User: The target is a PASTA domain-containing protein from Clostridia: MSEVLPYLEAQKDNVKEEDEKKDVEVPNIEGLTIEEAKKKLKKINLDLEIENEKDIVNTDIITRQIPKSGIKVKEGTKIMANV
The starting design is a 65-residue minibinder: NEEEPEANITVEQAIDTIRDIIEIVLDIIRRNGGNLSRRTRRFIRRALAIAIRLYRIVRRKLAAA

Predicted structure:
Amino acid sequence: MSEVLPYLEAQKDNVKEEDEKKDVEVPNIEGLTIEEAKKKLKKINLDLEIENEKDIVNTDIITRQIPKSGIKVKEGTKIMANV
Amino acid sequence: NEEEPEANITVEQAIDTIRDIIEIVLDIIRRNGGNLSRRTRRFIRRALAIAIRLYRIVRRKLAAA
């Protein structure tokens, strides 16, 4: 346990480097459902903000995103989208 | 800063993004006939703030070139 556990803690220290706001490339979410877009963005530590969130459903299709795919942003950035 | 693209954006990408932001805002205004909820106005304000920051980034990159 002792050898494995300290090794895993070193990996967690590397995870703490993510708190330093690394750059991530914005993926293309246009054409995806809101559910698919949220899942895709969460995998790379981005968030999604939708106009008029209360009147939409997870199966609505994203038509525009801000910023566009390929642009690099800081982790924790909320991608703004319209459906 | 979750709402702004950073200095790793190209001038062309920044200008394209500014244009997209303007188009989204105009589309929202057209759809709602000027009767914008507080939530919709907040969304628009955030989008325009990103455009302004992108414009400043463009100015910095052109000045550095």
Where do they meet?

Expert: Mostly along the target's strands. The binder's second helix lays T17, I21, I24 and I28 across target P67, I66, R64 and E51, while its third gathers F43, R46 and A47 around target M80. All structures and effects on binding here are computed, not measured, and reflect how a structure prediction model judges the interface.

User: The first candidate has E4T in helix 1 and D20E in helix 2. What happens?

Expert: Predicted binding is unchanged, so the start remains the running best. Position 4 has no stable contact either way. The longer E20 still rests on target K68 and adds a salt bridge to R64, and binder I24 picks up target N82, without evident benefit.

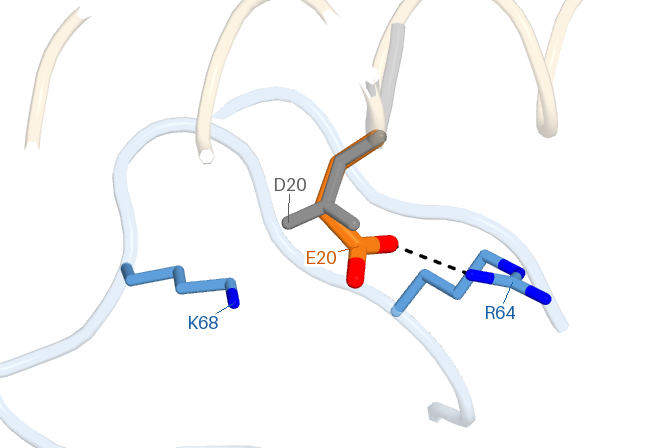
D20E beside target R64 and K68, with the old side chain gray, the new one orange and target residues blue. In every panel, a dashed line is a polar contact in that particular model; the text follows the consensus of the predictions, so the two can differ.

User: What about P5A in helix 1 with L36P in a loop?

Expert: Predicted binding stays about level, and neither is kept. Binder position 5 goes from grazing target K72 and V73 to grazing K74, while 36 finds no lasting partner before or after.

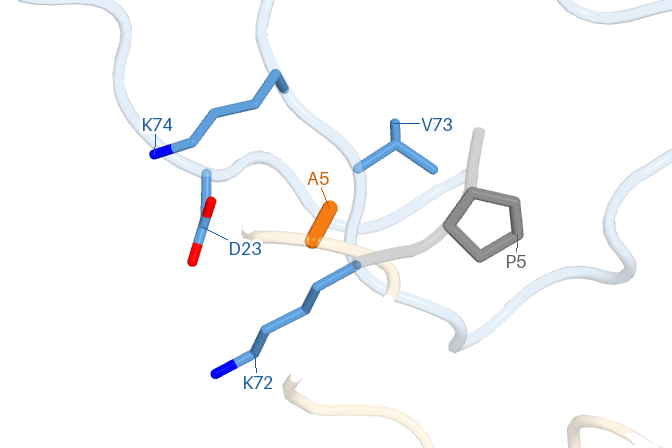
P5A near target D23, K72, V73 and K74.

User: And I28R alone, in helix 2?

Expert: It reduces predicted binding. Binder I28 lies against target E51. Arginine might seem a natural partner for glutamate, but this candidate cannot be placed reliably. Compact nonpolar packing may suit the spot better.

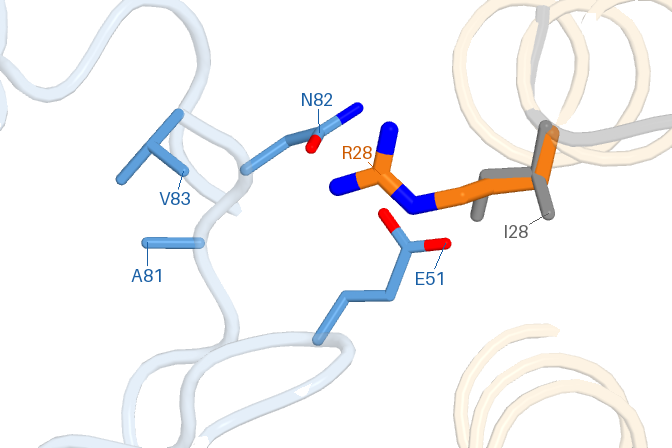
I28R overlaid on the earlier pose, with target E51, A81, N82 and V83.

User: How do E6I, I9L and F43R fare?

Expert: Predicted binding is reduced, and the binding geometry becomes uncertain. In the running best, binder E6 has no steady partner and loop residue I9 brushes target I71, whereas F43 nestles against target E49, I50, E51 and M80. Losing that ring is the likeliest cause, though it is not isolated.

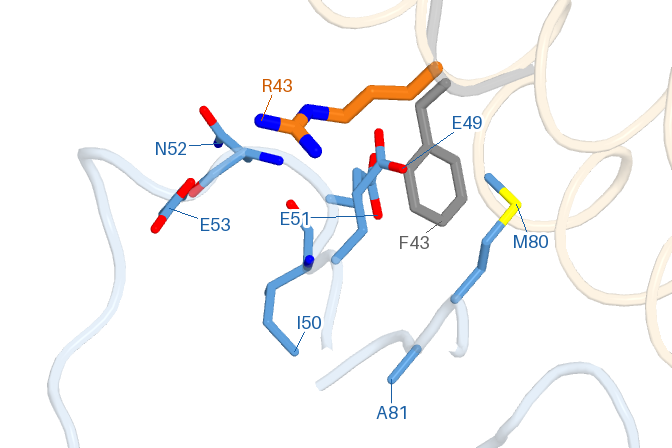
F43R overlaid on the earlier pose, with target E49 to E53, M80 and A81.

User: What do E2R in helix 1 and E23Y in helix 2 do?

Expert: They leave predicted binding much the same and are not kept. Binder position 2 loses its faint touch on target T77 and K78. The broad tyrosine packs against target R64, which E23 only skims, but there is no net gain.

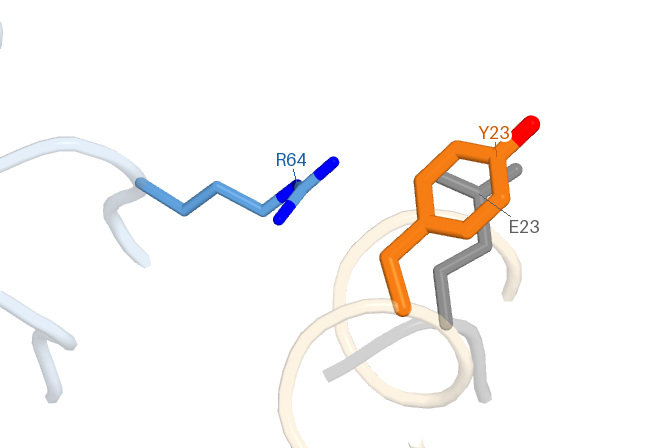
E23Y beside target R64.

User: And E2Q, E23Q and F43L?

Expert: This set reduces predicted binding and yields no dependable pose. Both binder glutamates hardly reach the target, so suspicion falls on F43L. Leucine is hydrophobic, but may not cover the patch as a flat ring does.

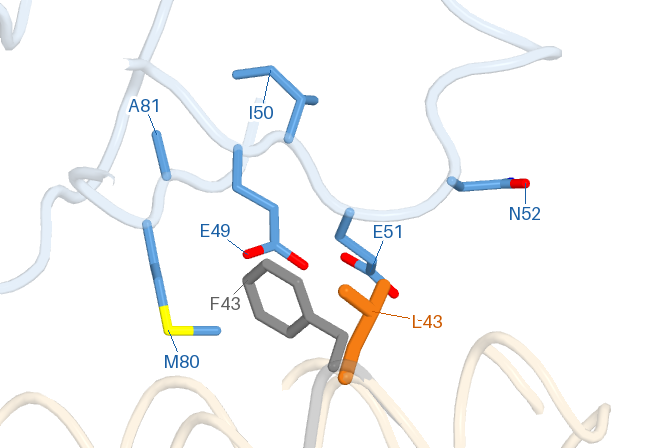
F43L overlaid on the earlier pose, with target E49 to N52, M80 and A81.

User: What about P5S, I9V and A47F?

Expert: Predicted binding is reduced, with the new contacts unresolved. Binder P5 and I9 touch the target only lightly, while A47 sits against target M80. A bulky ring may not fit there, although the other changes could contribute.

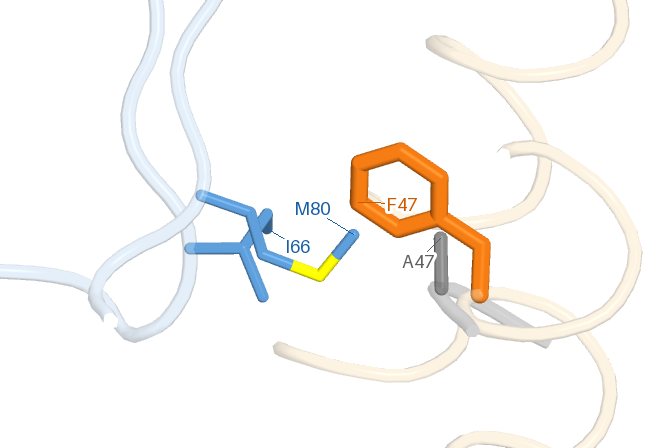
A47F near target I66 and M80.

User: Suppose E4W is combined with I9L and F43L?

Expert: The result is reduced predicted binding and no trustworthy placement. Binder E4 has no stable contact to lose. I9L and F43L each appear in an earlier setback, and the broad packing of F43 makes its loss the stronger suspect.

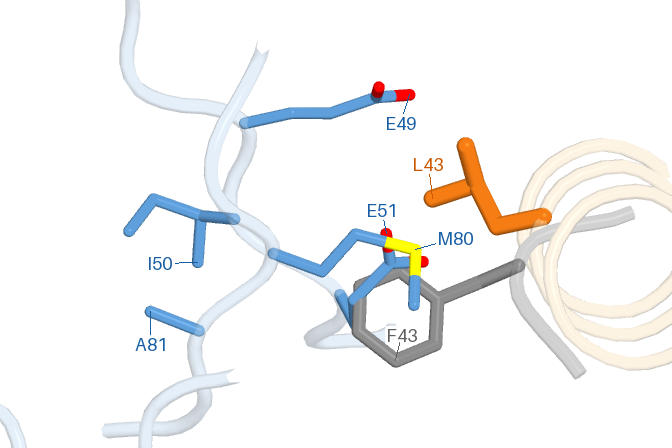
F43L among target E49, I50, E51, M80 and A81.

User: What comes of E6M in helix 1 and N35R in a loop?

Expert: Predicted binding is improved, making this the running best. Binder M6 settles on target P67, where E6 has no steady contact, and position 35 stays unengaged. The new nonpolar contact is a plausible reason, but the changes are not separated.

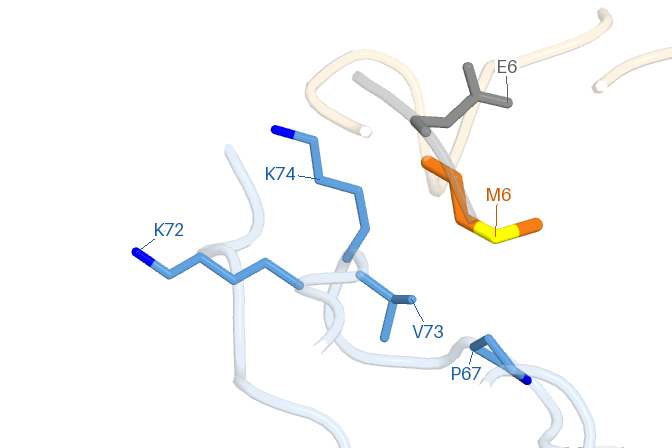
E6M with target P67, K72, V73 and K74.

User: On that background, how about E3H, Q13F and R31H?

Expert: Predicted binding is greatly reduced, and no reliable pose emerges. In the running best's helix 2, Q13 leans on target I71 and R31 forms a salt bridge with target E51, while binder E3 has no regular partner. Losing the charge pair or crowding I71 could be responsible.

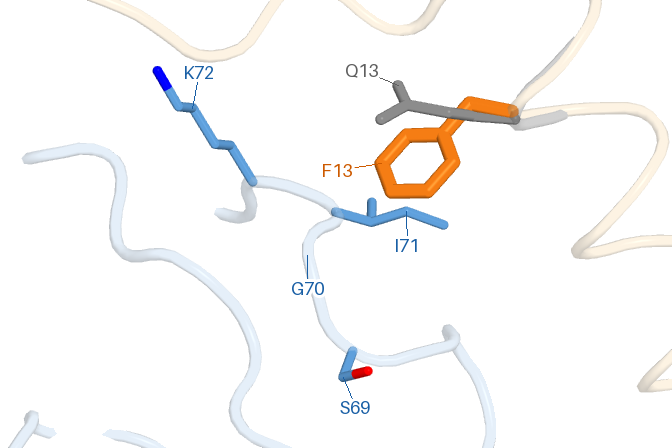
Q13F overlaid on the earlier pose, with target S69, G70, I71 and K72.

User: And I21E with R31Q?

Expert: Together they sharply reduce predicted binding, leaving the pose undetermined. I21E puts a charge where the binder meets the target's hydrophobic I66, and R31Q removes the charge that pairs with target E51. Either could be costly.

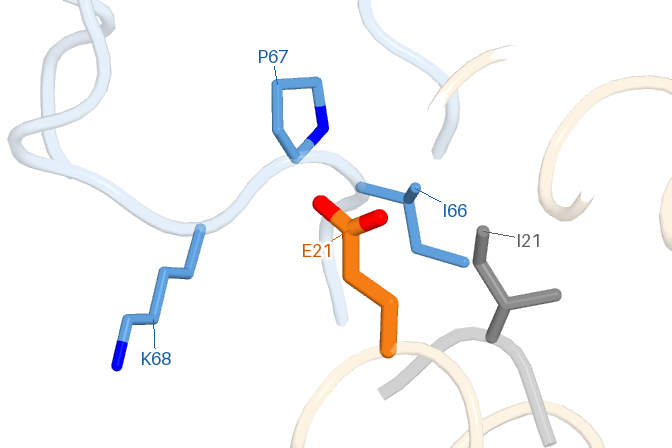
I21E beside target I66, P67 and K68.

User: What about E3G and F43S?

Expert: There is a large reduction in predicted binding, with no convincing placement. A small polar serine probably cannot replace the ring against target M80 and its neighbors. Binder E3 has no steady contact, though glycine could loosen helix 1.

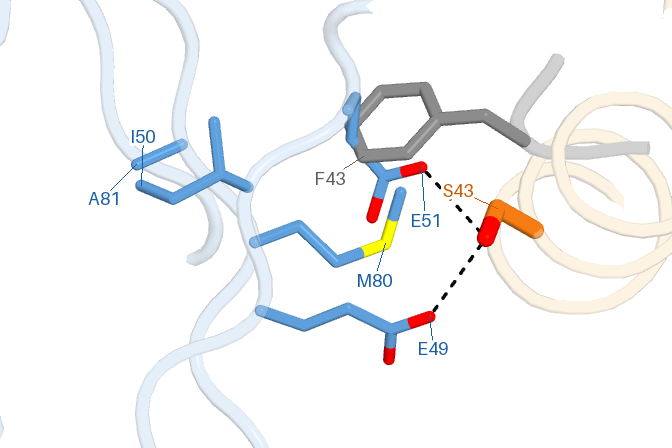
F43S among target E49, I50, E51, M80 and A81.

User: What does D20I do by itself?

Expert: It reduces predicted binding. Isoleucine still touches target K68, as aspartate does, but cannot complement its positive charge. Since glutamate is tolerated in the first candidate, this position appears to prefer an acid.

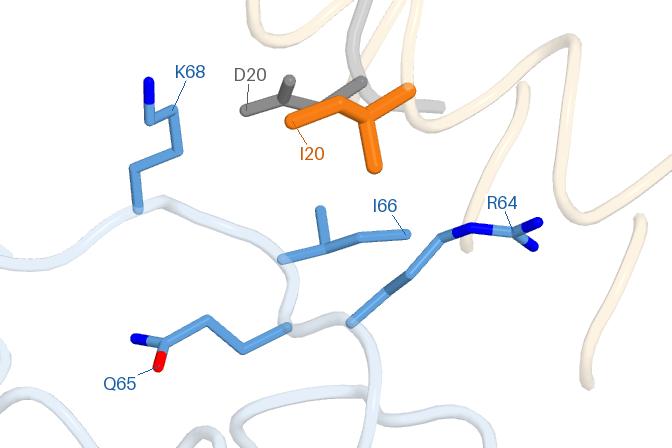
D20I near target R64, Q65, I66 and K68.

User: And T17E, also in helix 2?

Expert: This change improves predicted binding and joins the running best. Binder T17 rests only on target P67, whereas E17 also reaches K68 and I71 and hydrogen-bonds to the K68 backbone. Its length and carboxylate likely explain the gain. Elsewhere, binder P5 settles against target D23, K72 and V73, and binder Q13 leaves target I71.

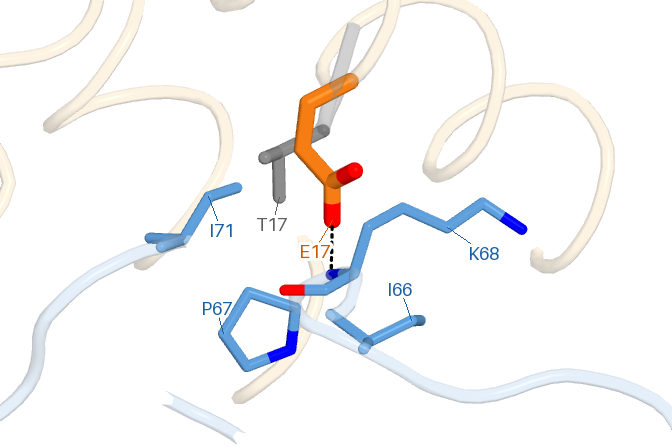
T17E with target I66, P67, K68 and I71.

User: How do N1S, P5A and Q13E fare?

Expert: Predicted binding is improved, and all three are carried forward. At the binder's tip, S1 gains a backbone hydrogen bond to target D19. A5 keeps only target V73, giving up D23, K72 and K74, and position 13 has no stable contact either way. Binder M6 loses a backbone hydrogen bond with target K72, and binder R46 its packing on target E49. These mixed contacts do not clearly explain the gain.

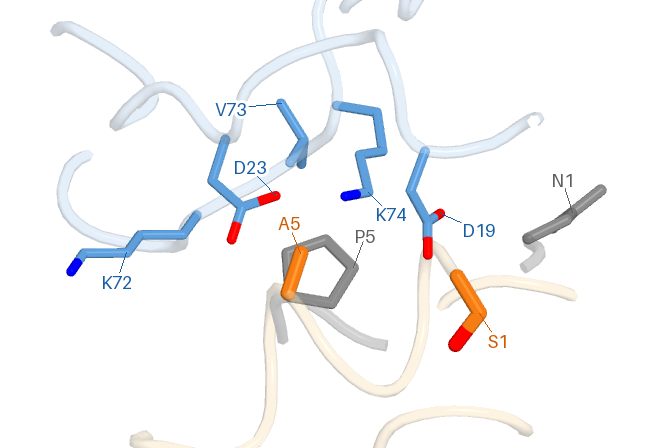
P5A and N1S with target D19, D23, K72, V73 and K74.

User: What about M6V, I21V and, in helix 3, R39H?

Expert: They greatly reduce predicted binding. Binder M6 by now lies on target I71, a contact valine loses, and binder A5 leaves target V73. The smaller V21 still meets target I66. H39 stays against target E53 but trades arginine's salt bridge for hydrogen bonds to the I50 and E51 backbone. Those bonds, and new packing of binder D20 on target K68, apparently cannot offset the losses.

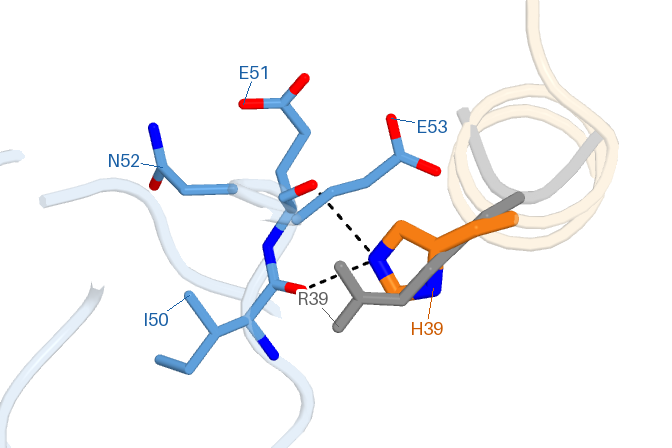
R39H beside target I50, E51, N52 and E53.

User: And A5E and M6E, with D16E in helix 2?

Expert: Predicted binding is strongly reduced. Binder E16 turns a glancing contact with target K68 into a salt bridge, but positions 5 and 6 let go of target V73 and I71. Charged side chains probably suit those nonpolar partners poorly.

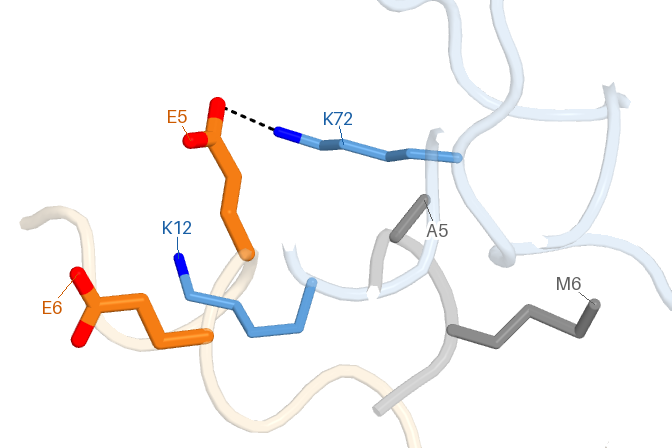
A5E and M6E with target K12 and K72.

User: Which design is best overall?

Expert: The one carrying N1S, P5A, E6M, Q13E, T17E and N35R. Its predicted binding is greatly improved over the start, and its interface is modelled with confidence.
Its sequence is: SEEEAMANITVEEAIDEIRDIIEIVLDIIRRNGGRLSRRTRRFIRRALAIAIRLYRIVRRKLAAA

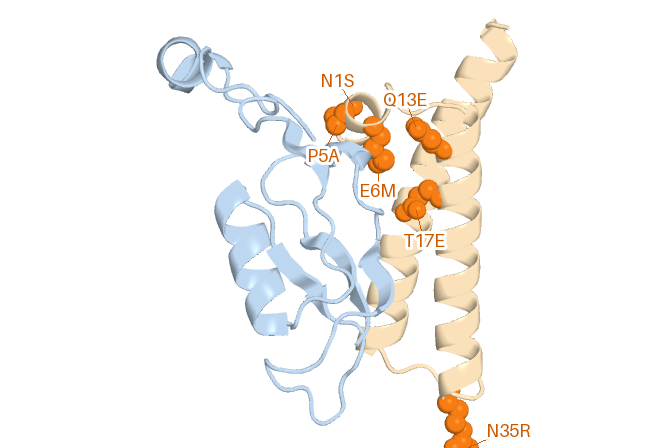
The final complex, with the target pale blue, the binder pale orange and side chains that differ from the start as orange spheres.

User: What does this target want from a binder?

Expert: The predictions favor a nonpolar center: binder I21 and I24 on target I66, I28 against target E51, and an aromatic F43, a small A47 and I50 around target M80. Nearby, binder A5 covers target V73, while M6 and I9 cover target I71.

Around that center they favor complementary charges. Binder E17 and D20 pair with target K68, and D27 with target R64. Binder R31, R39 and R46 meet target E51, E53 and E49, respectively.

The clearest evidence, from single changes, supports glutamate at 17, an acid over isoleucine at 20, and isoleucine over arginine at 28. Combined changes suggest, less firmly, avoiding loss of the F43 ring, bulk at 47, acids at 5, 6 or 21, and replacement of R31 or R39. An extra salt bridge does not ensure better predicted binding, especially when nonpolar packing is lost alongside it.